# Designing a minibinder for a putative N-formylglutamate amidohydrolase

The target is a putative N-formylglutamate amidohydrolase from Alphaproteobacteria.

Target sequence: MNHLQRAIPHDPVLVLNPEGRSNVVVVCEHASRFIPPEFENLGLDDLVRQSHIAWDPGALGVAHGLAKCLDAKLIASNVSRLVVDCNRPPSARDAMPERGETMDVPGNMNLTAAQRDKRTSRYYDPFHASLGAAIAAIQDPIVVTVHSFTPIFHGTPRNVEIGILHDDDDRLANAMIQVAPSHTDLKVAINDPYGPKDGVTHTLKEHAIKVGHLNVMLEIGNDLIADAQSQDAMATCLAKWLSNALAILGVSEGVQC

Starting minibinder: MRVRLISDDLGKYYLLVRDGDDFKYYKISKKGANYFLENYMEEFDENLVVSLSKEEVEEVLNA

Co-folded model of the target and the binder:
Amino acid sequence: MNHLQRAIPHDPVLVLNPEGRSNVVVVCEHASRFIPPEFENLGLDDLVRQSHIAWDPGALGVAHGLAKCLDAKLIASNVSRLVVDCNRPPSARDAMPERGETMDVPGNMNLTAAQRDKRTSRYYDPFHASLGAAIAAIQDPIVVTVHSFTPIFHGTPRNVEIGILHDDDDRLANAMIQVAPSHTDLKVAINDPYGPKDGVTHTLKEHAIKVGHLNVMLEIGNDLIADAQSQDAMATCLAKWLSNALAILGVSEGVQC
Amino acid sequence: MRVRLISDDLGKYYLLVRDGDDFKYYKISKKGANYFLENYMEEFDENLVVSLSKEEVEEVLNA
Repeated sequence: MNHLQRAIPHDPVLVLNPEGRSNVVVVCEHASRFIPPEFENLGLDDLVRQSHIAWDPGALGVAHGLAKCLDAKLIASNVSRLVVDCNRPPSARDAMPERGETMDVPGNMNLTAAQRDKRTSRYYDPFHASLGAAIAAIQDPIVVTVHSFTPIFHGTPRNVEIGILHDDDDRLANAMIQVAPSHTDLKVAINDPYGPKDGVTHTLKEHAIKVGHLNVMLEIGNDLIADAQSQDAMATCLAKWLSNALAILGVSEGVQC
Repeated sequence: MRVRLISDDLGKYYLLVRDGDDFKYYKISKKGANYFLENYMEEFDENLVVSLSKEEVEEVLNA
């Protein structure tokens, strides 16, 4: 590679629909599988870097469709969760995981404090600053995070298709469960396949729960959102579903899809 | 046939194949997964599904 070749800069944070008027802020922490070249692929082969270990396939497409449907701001991480998982405290060992499920991540072995601090300052801090700024611009913000999960667990399909996840604040999650039959025939479950004991609610705690904002984390089987058409269909469904759940809580949110 | 590569939580690979209303998961080798990745995937992040002929699916399954 010659020195005149210049990589197109990758902003660490993707901010979409920044002028959105909704009280909802859509968040996608695992939106990207991008590993900046300086990390030399974290020592991983192509299959691992393309897999659900590196990102949440389809989640950004759903998050973007949801943001459009609600006219909501969207904040997404633009780097692989393997570089830094913005949905973990930076002090957590699994914020820069040495293992992704059954796979070692060589580029994360024996990281120094300085190496961890550099990733935190370059990726984690801008993400949470952008999210904090989006929330601060809204009087009564509602934080909705969008994730996907691998649909095969231990060689068999999971029973859950859409997980409605919450930590200590279950208000929006319970409302979504209450109206779920009016919106989908898919298999919906609360805190499944993951829940707060899995440490997956950091963004909700930092930006919503601590100050009393409504919040929910959505987990979608990634086999349901594998292309643009299925992502748009899921986003439309979730927008109407979320709007009705919010109405039960006395909150009016328009849907424009 | 609409076809997609997935992995499970144990690092095993599967080819998801939809043919009309028929939908099946085929466990495949890492070599088969790499063959699929090299020949058919990676056009764009939002489109994880490709259309393959029956013969192309058999090539992946037998790779």

Every structure and binding outcome here is predicted by computer, and none has been measured.

## The first strand and the loops

The first trial makes three mutations in the binder: Asp9Ile, Leu37Val and Leu48Phe. Asp9, in a loop, rests against the target's Phe153 and hydrogen-bonds to His154. Leu37, on the first helix, touches the target's Asp46, Leu47 and Gln50. Leu48, in a later loop, meets the target's Pro57 and Ala226, pairing backbones with the latter.

Predicted binding is sharply reduced, so the starting design stays. The variant has no reliable placement on the target, and any of the three changes could be responsible.

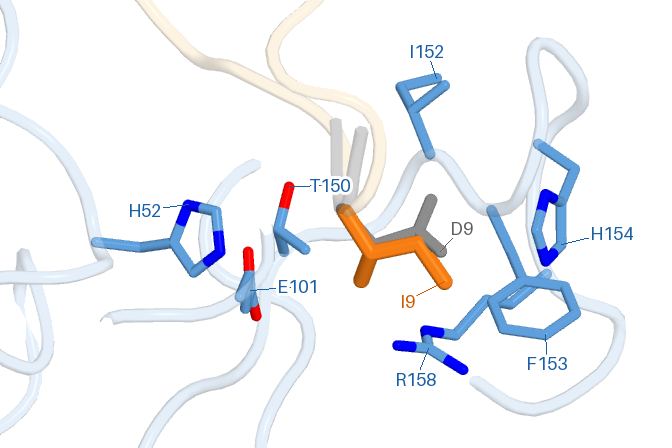
Asp9Ile, with the old side chain in gray, the new one in orange, and target residues including Phe153 and His154 in blue. Dashes in these pictures mark polar contacts in a single prediction; the text goes by what most predictions agree on, which may be fewer bonds.

Next, Asp9Leu changes that same loop residue alongside Arg4Leu on the first strand, where arginine hydrogen-bonds to the target's Asn222 and touches Ala226. Predicted binding is essentially unchanged, and neither mutation is kept. Leu4 lies against the target's Asp223 and Ala226, while Leu9 turns to its His52 and Glu101. New packing may offset the lost hydrogen bonds.

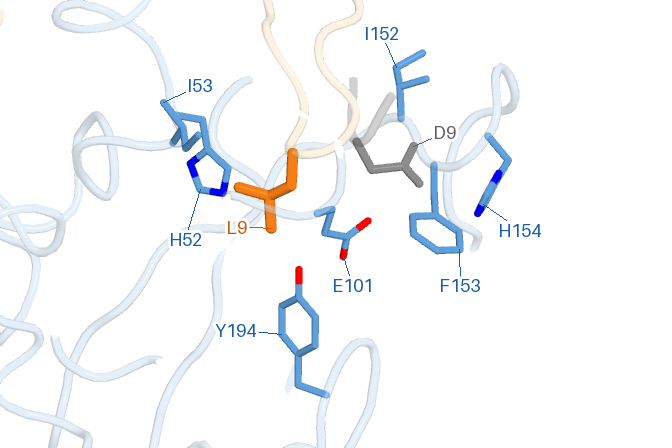
Asp9Leu among the target's His52, Glu101, Phe153 and His154.

Asn34Gln lengthens a helix side chain that touches the target's Leu47, while Glu46Asp shortens a loop side chain that only grazes its Asp227, Ala228 and Gln231. Computed binding goes up, making this the best design so far. Gln34 still meets the target's Leu47, and Asp46 just brushes its Ala226 and Gln231, so these contacts do not explain the gain.

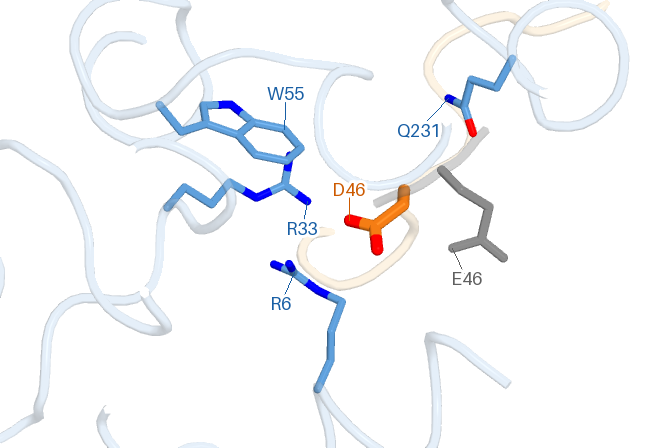
Glu46Asp with the target's Arg6, Arg33, Trp55 and Gln231.

Building on that design, the next trial combines Ser7Thr and Glu43Arg. Ser7, on the first strand, hydrogen-bonds to the target's His52 and, through its backbone, to Thr150. The loop backbone at Glu43 bonds to the target's Arg33. Predicted binding holds level, and the pair is set aside. Thr7 sits against the target's His52 and makes backbone bonds to it and Thr150, while Arg43 has no lasting contact. Small gains and losses may cancel.

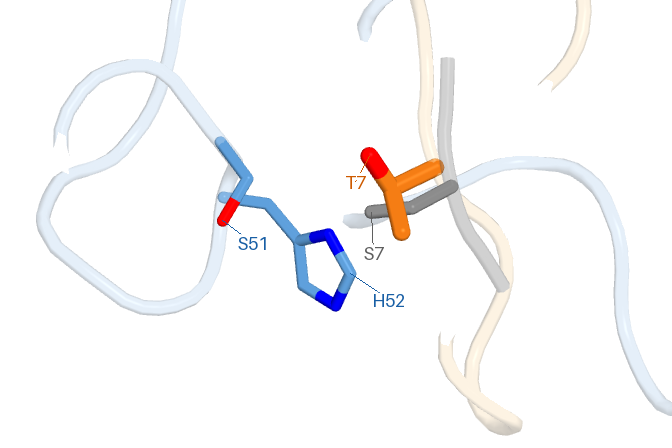
Ser7Thr beside the target's Ser51 and His52.

Leu16Phe and Asn47Tyr each introduce an aromatic ring. Leu16, on the second strand, touches the target's Asp223, and the loop residue Asn47 touches its Asp227. Computed binding goes down, and both are dropped. Neither ring settles on the target, and the backbone bonds from the binder's Glu43 and Leu48 disappear. The extra bulk may displace that loop.

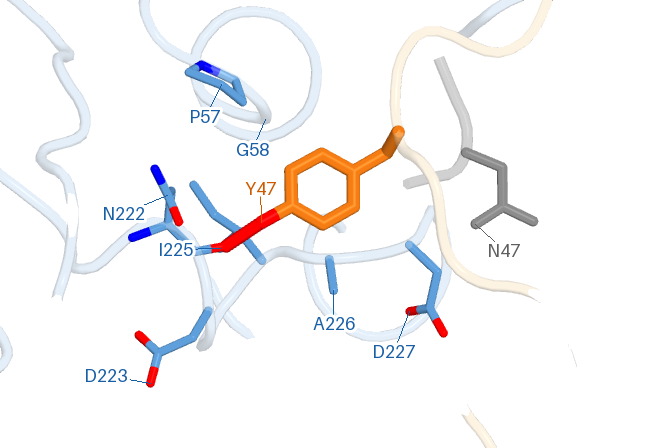
Asn47Tyr with target residues including Asp223, Ala226 and Asp227.

Asn47Tyr appears again with Tyr13Val and Asp45Tyr. In the best design so far, Asn47 meets the target's Asp227, Tyr13 on the second strand leans on its Leu47, and the binder's loop residue Asp45 skims its Arg33. This combination is expected to reduce affinity greatly and is discarded. No dependable bound arrangement emerges. Tyrosine at position 47 is now suspect, although it has not been tested alone.

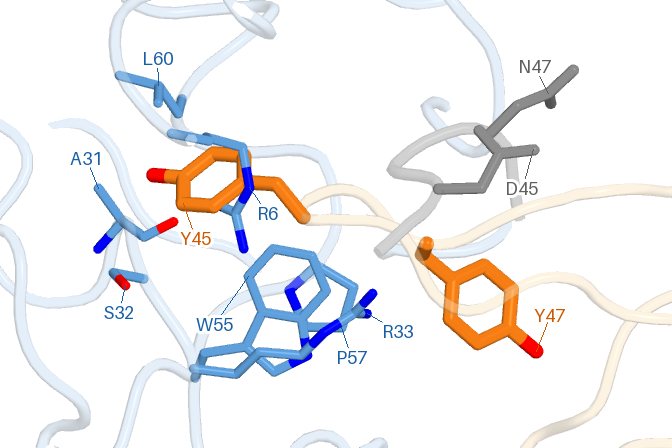
Asn47Tyr and Asp45Tyr, with the variant overlaid on the earlier design's pose, near the target's Arg33, Trp55 and Pro57.

## Around the target's Ile152 and Asp223

This trial brings together Asp9Asn, Tyr14Phe and Glu43Pro. Asp9 engages the target's Phe153 and His154, Tyr14 on the second strand covers its Ile152, and Glu43 makes the backbone bond to its Arg33. Predicted binding is about the same, so nothing carries forward. Asn9 preserves the hydrogen bonds to the target's His154, suggesting that they do not need a negative charge. Phe14 reaches the target's Ile152 and Gly155, while Pro43 loses steady contact.

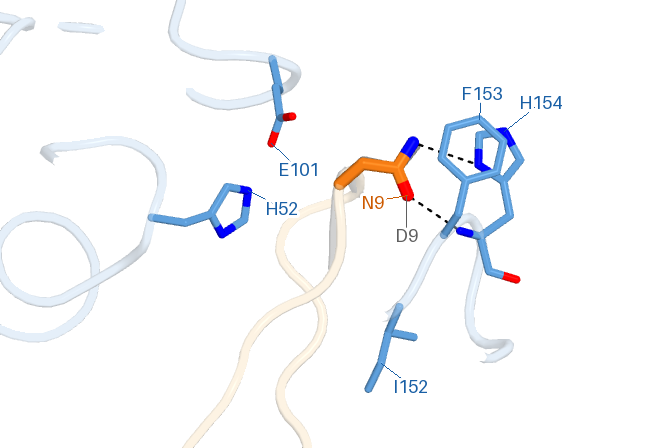
Asp9Asn next to the target's Ile152, Phe153 and His154.

Tyr14Phe and Tyr25Phe remove the hydroxyls from rings on the second and third strands, both of which lie against the target's Ile152. Predicted binding is reduced, and the tyrosines stay. Both new rings keep that contact, with Phe14 adding the target's Gly155 and Phe25 its Pro157. Nothing in this packing accounts for the decline.

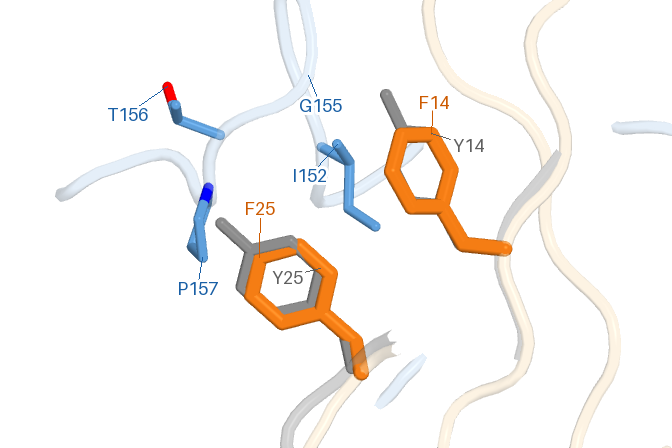
Tyr25Phe and Tyr14Phe with the target's Ile152, Gly155, Thr156 and Pro157.

Tyr14Phe is then combined with Ser7Met and Phe23Lys. Beforehand, Tyr14 touches the target's Ile152, Ser7 bonds to its His52 and Thr150, and Phe23 on the third strand hardly reaches its Asp223. The set is expected to enhance affinity, and all three join the best design so far.

Met7 stretches across the target's Val48, Ser51 and His52, with backbone bonds to His52 and Thr150. Phe14 again adds the target's Gly155, and Lys23 forms a salt bridge with its Asp223. A positive amine suits that carboxylate better than a phenyl ring does, which makes the bridge a plausible contributor, though the trial does not isolate it.

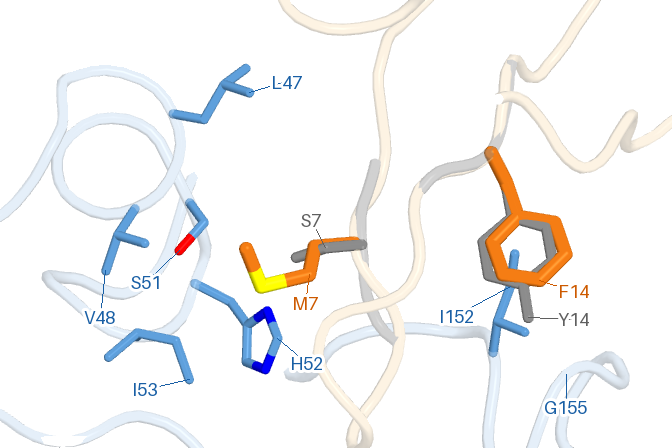
Ser7Met and Tyr14Phe with target residues including Val48, Ser51, His52, Ile152 and Gly155.

Asp9Lys reverses the charge of the loop residue that engages the target's Ile152, Phe153 and His154, and Tyr13His shrinks the ring on its Leu47. Computed binding falls, so neither is retained. Lys9 gains a salt bridge to the target's Glu101 and a hydrogen bond to Tyr194, but it abandons His154 and approaches the positive Arg158. Because leucine was tolerated here without the His154 bonds, charge repulsion is the likelier problem. His13 still touches the target's Leu47 but could share the blame.

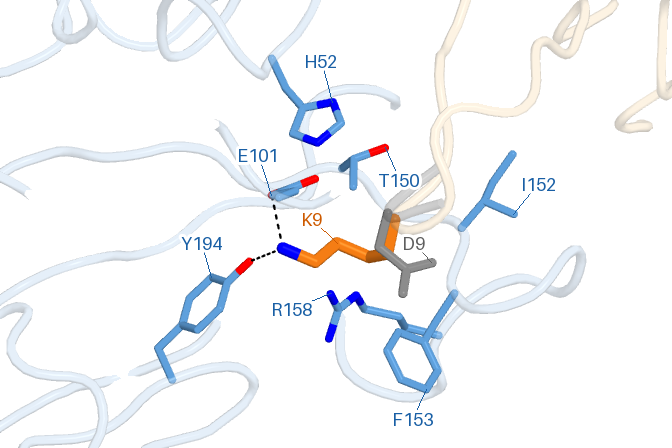
Asp9Lys among the target's Glu101, Phe153, Arg158 and Tyr194.

Leu16Lys and Asp46Gln come next. Leu16 now makes only glancing contact with the target's Asp223. In the current model, the binder's Asp46 touches the target's Met1 and Trp55 and forms a salt bridge with Arg33.

Predicted binding is reduced, and the pair is rejected. Lys16 forms a bridge to the target's Asp223, but the binder's Lys23 loses its own, so one lysine merely replaces another. Meanwhile, neutral Gln46 gives up the bridge to the target's Arg33. The net loss of charge pairing may explain the result.

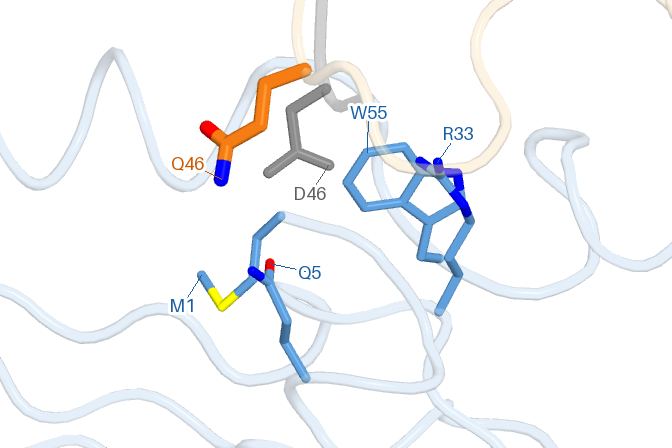
Asp46Gln with the target's Met1, Gln5, Arg33 and Trp55.

## Along the first strand

Arg4Gln replaces the strand residue that touches the target's Asn222 and Ala226 and hydrogen-bonds to both the side chain and backbone of Asn222. With it comes Glu42Asp, at a loop position in faint contact with the target's Arg33. Predicted binding is improved, and both mutations are carried forward. Gln4 retains only the bond to the side chain of the target's Asn222, and Asp42 remains peripheral. These sparser contacts give no clear reason for the gain.

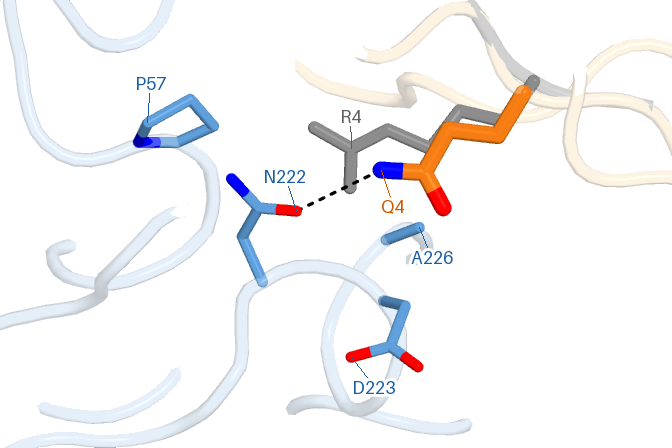
Arg4Gln near the target's Pro57, Asn222, Asp223 and Ala226.

The following trial makes Met7Ser, Asn47Ser and Val60Ile. Met7 spans the target's Val48, Ser51 and His52, Asn47 meets its Asp227, and Val60 on the second helix has no stable target contact. Computed binding hardly moves, leaving the best design so far in place. Ser7 recovers its hydrogen bond to the target's His52, Ser47 only skims the surface, and Ile60 stays out of contact. Methionine's packing therefore seems dispensable, perhaps because serine's polar contact substitutes for it.

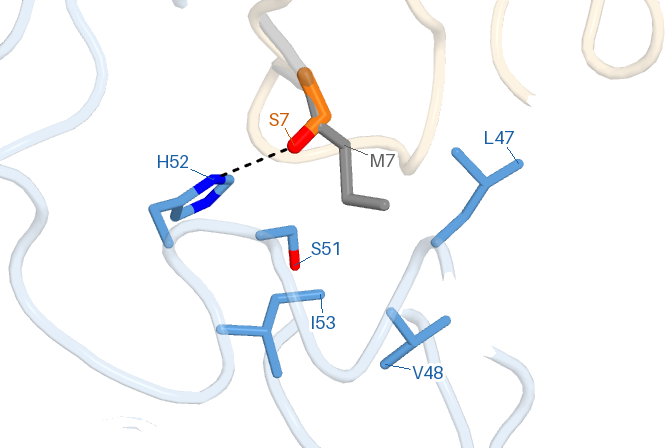
Met7Ser with target residues including Val48, Ser51 and His52.

Asp8Leu, Leu10Gln and Val49Phe are tried together. Asp8, at the end of the first strand, touches the target's Ile152 and bonds to the backbone of Gly155. In the loops, Leu10 rests on the target's His154 and makes a backbone bond to Thr102, while Val49 meets the target's Ala226.

Computed binding drops steeply, and all three are discarded. Leu8 cannot make the side-chain bond to the target's Gly155, Gln10 leaves its His154 to lie on Thr102, and Phe49 extends to its Asp227. Nearby, the binder's Met7 loses its backbone bond to the target's Thr150, and the binder's Asp9 moves from the target's Phe153 toward the negative Glu101. The Gly155 bond also vanished in earlier neutral trials, so a broader shift of this segment is the more convincing explanation.

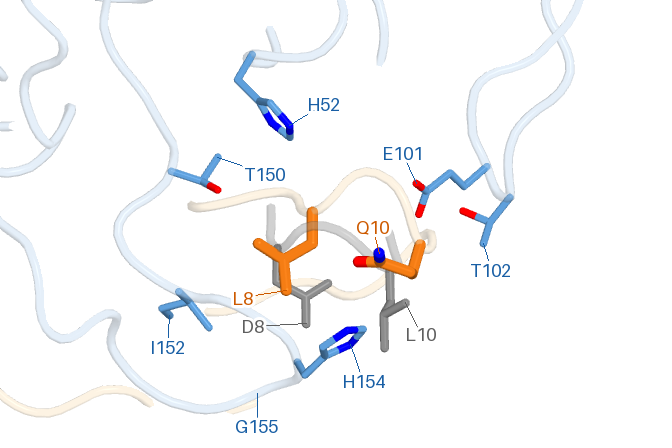
Asp8Leu and Leu10Gln among the target's Thr102, Ile152, His154 and Gly155.

## The helix, the sheet and the loop at the target's His154

Arg18Met alters a second-strand residue that bonds to the backbone of the target's Asp223, and Gln34Glu adds charge to a helix residue lying on its Leu47. Predicted binding is effectively unchanged, and neither is adopted. Met18 makes no persistent contact, while Glu34 still touches the target's Leu47. The arginine's bond appears to matter little, and glutamate probably packs much as the similarly shaped glutamine does.

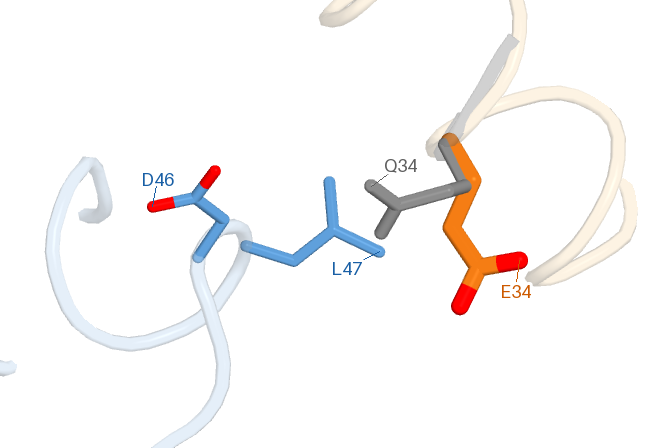
Gln34Glu beside the target's Asp46 and Leu47.

Another trial pairs Asp9Asn with Tyr25Phe. Asp9 engages the target's Phe153 and His154, while Tyr25 now touches its Ile152 and Pro157 and hydrogen-bonds to Asp223. Computed binding stays level, so the pair is not kept. Asn9 holds the bonds to the target's His154 and adds a backbone pairing with Ile152. Phe25 keeps the packing without the hydroxyl's bond, and the binder's Arg18 gains a salt bridge to the target's Asp223. Those additions may compensate, so the hydroxyl does not look essential in every setting.

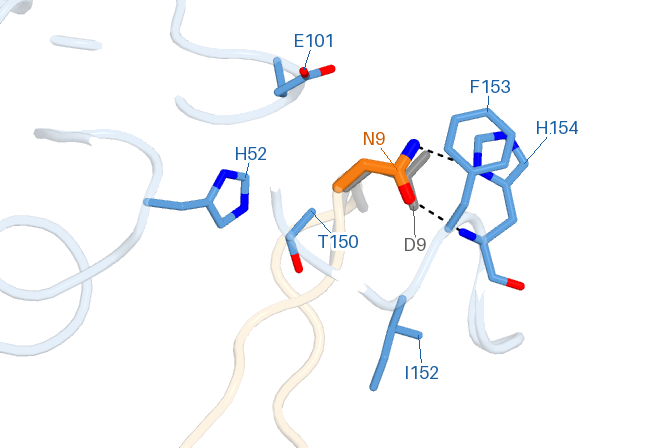
Asp9Asn with target residues including Ile152, Phe153 and His154.

Asp9Asn is also tested with Glu43Pro, changing the loop residues that bond to the target's His154 and Arg33, respectively. Predicted binding shows no real change, and the best design so far stands. Asn9 again bonds to the target's His154 and Ile152, and this time Pro43 keeps the backbone bond to its Arg33. Neither acidic side chain seems to be required.

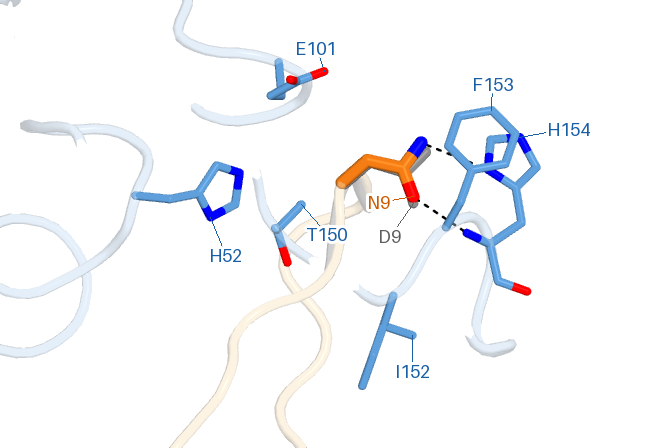
Asp9Asn surrounded by the target's His52, Glu101, Thr150, Ile152, Phe153 and His154.

## The interface as a whole

The overall best design carries Arg4Gln, Ser7Met, Tyr14Phe, Phe23Lys, Asn34Gln, Glu42Asp and Glu46Asp. Its predicted binding is greatly improved over the start, and its interface is modelled with confidence.

Final sequence: MRVQLIMDDLGKYFLLVRDGDDKKYYKISKKGAQYFLENYMDEFDDNLVVSLSKEEVEEVLNA

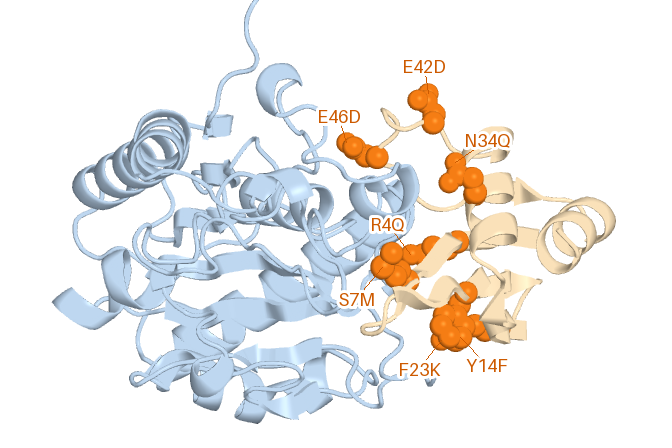
The final complex, with the target in pale blue, the binder in pale orange, and side chains that differ from the start as orange spheres.

The predictions favor a binder whose residues 6 to 10 follow the target's loop from Thr150 to Gly155. That means keeping Ile6, Asp8 and Leu10, with a small hydrogen-bonding aspartate or asparagine at position 9, although leucine is tolerated there in one pairing. Position 7 accepts methionine, serine or threonine. Aromatic rings at binder positions 14 and 25 cover the target's Ile152, with tyrosine the safer choice at 25.

Elsewhere, the binder's Tyr13, Lys30, Ala33, Gln34 and Leu37 gather around the target's Leu47, and the binder's nonpolar Leu48 and Val49 sit on the target's Ala226. The favored design also matches charges, setting Arg2, Lys23 and Lys30 against the target's Asp227, Asp223 and Asp45, respectively. It offers glutamine at position 4 to the target's Asn222 and keeps short acidic side chains at binder positions 42 and 46.

The predictions disfavor combinations that put bulky rings at binder positions 45 or 47 to 49, shrink Tyr13, replace Asp8 and Leu10 together, place lysine at position 9, or add a competing lysine at the target's Asp223. Since every trial changes several residues at once, these warnings apply more firmly to the combinations than to any single mutation.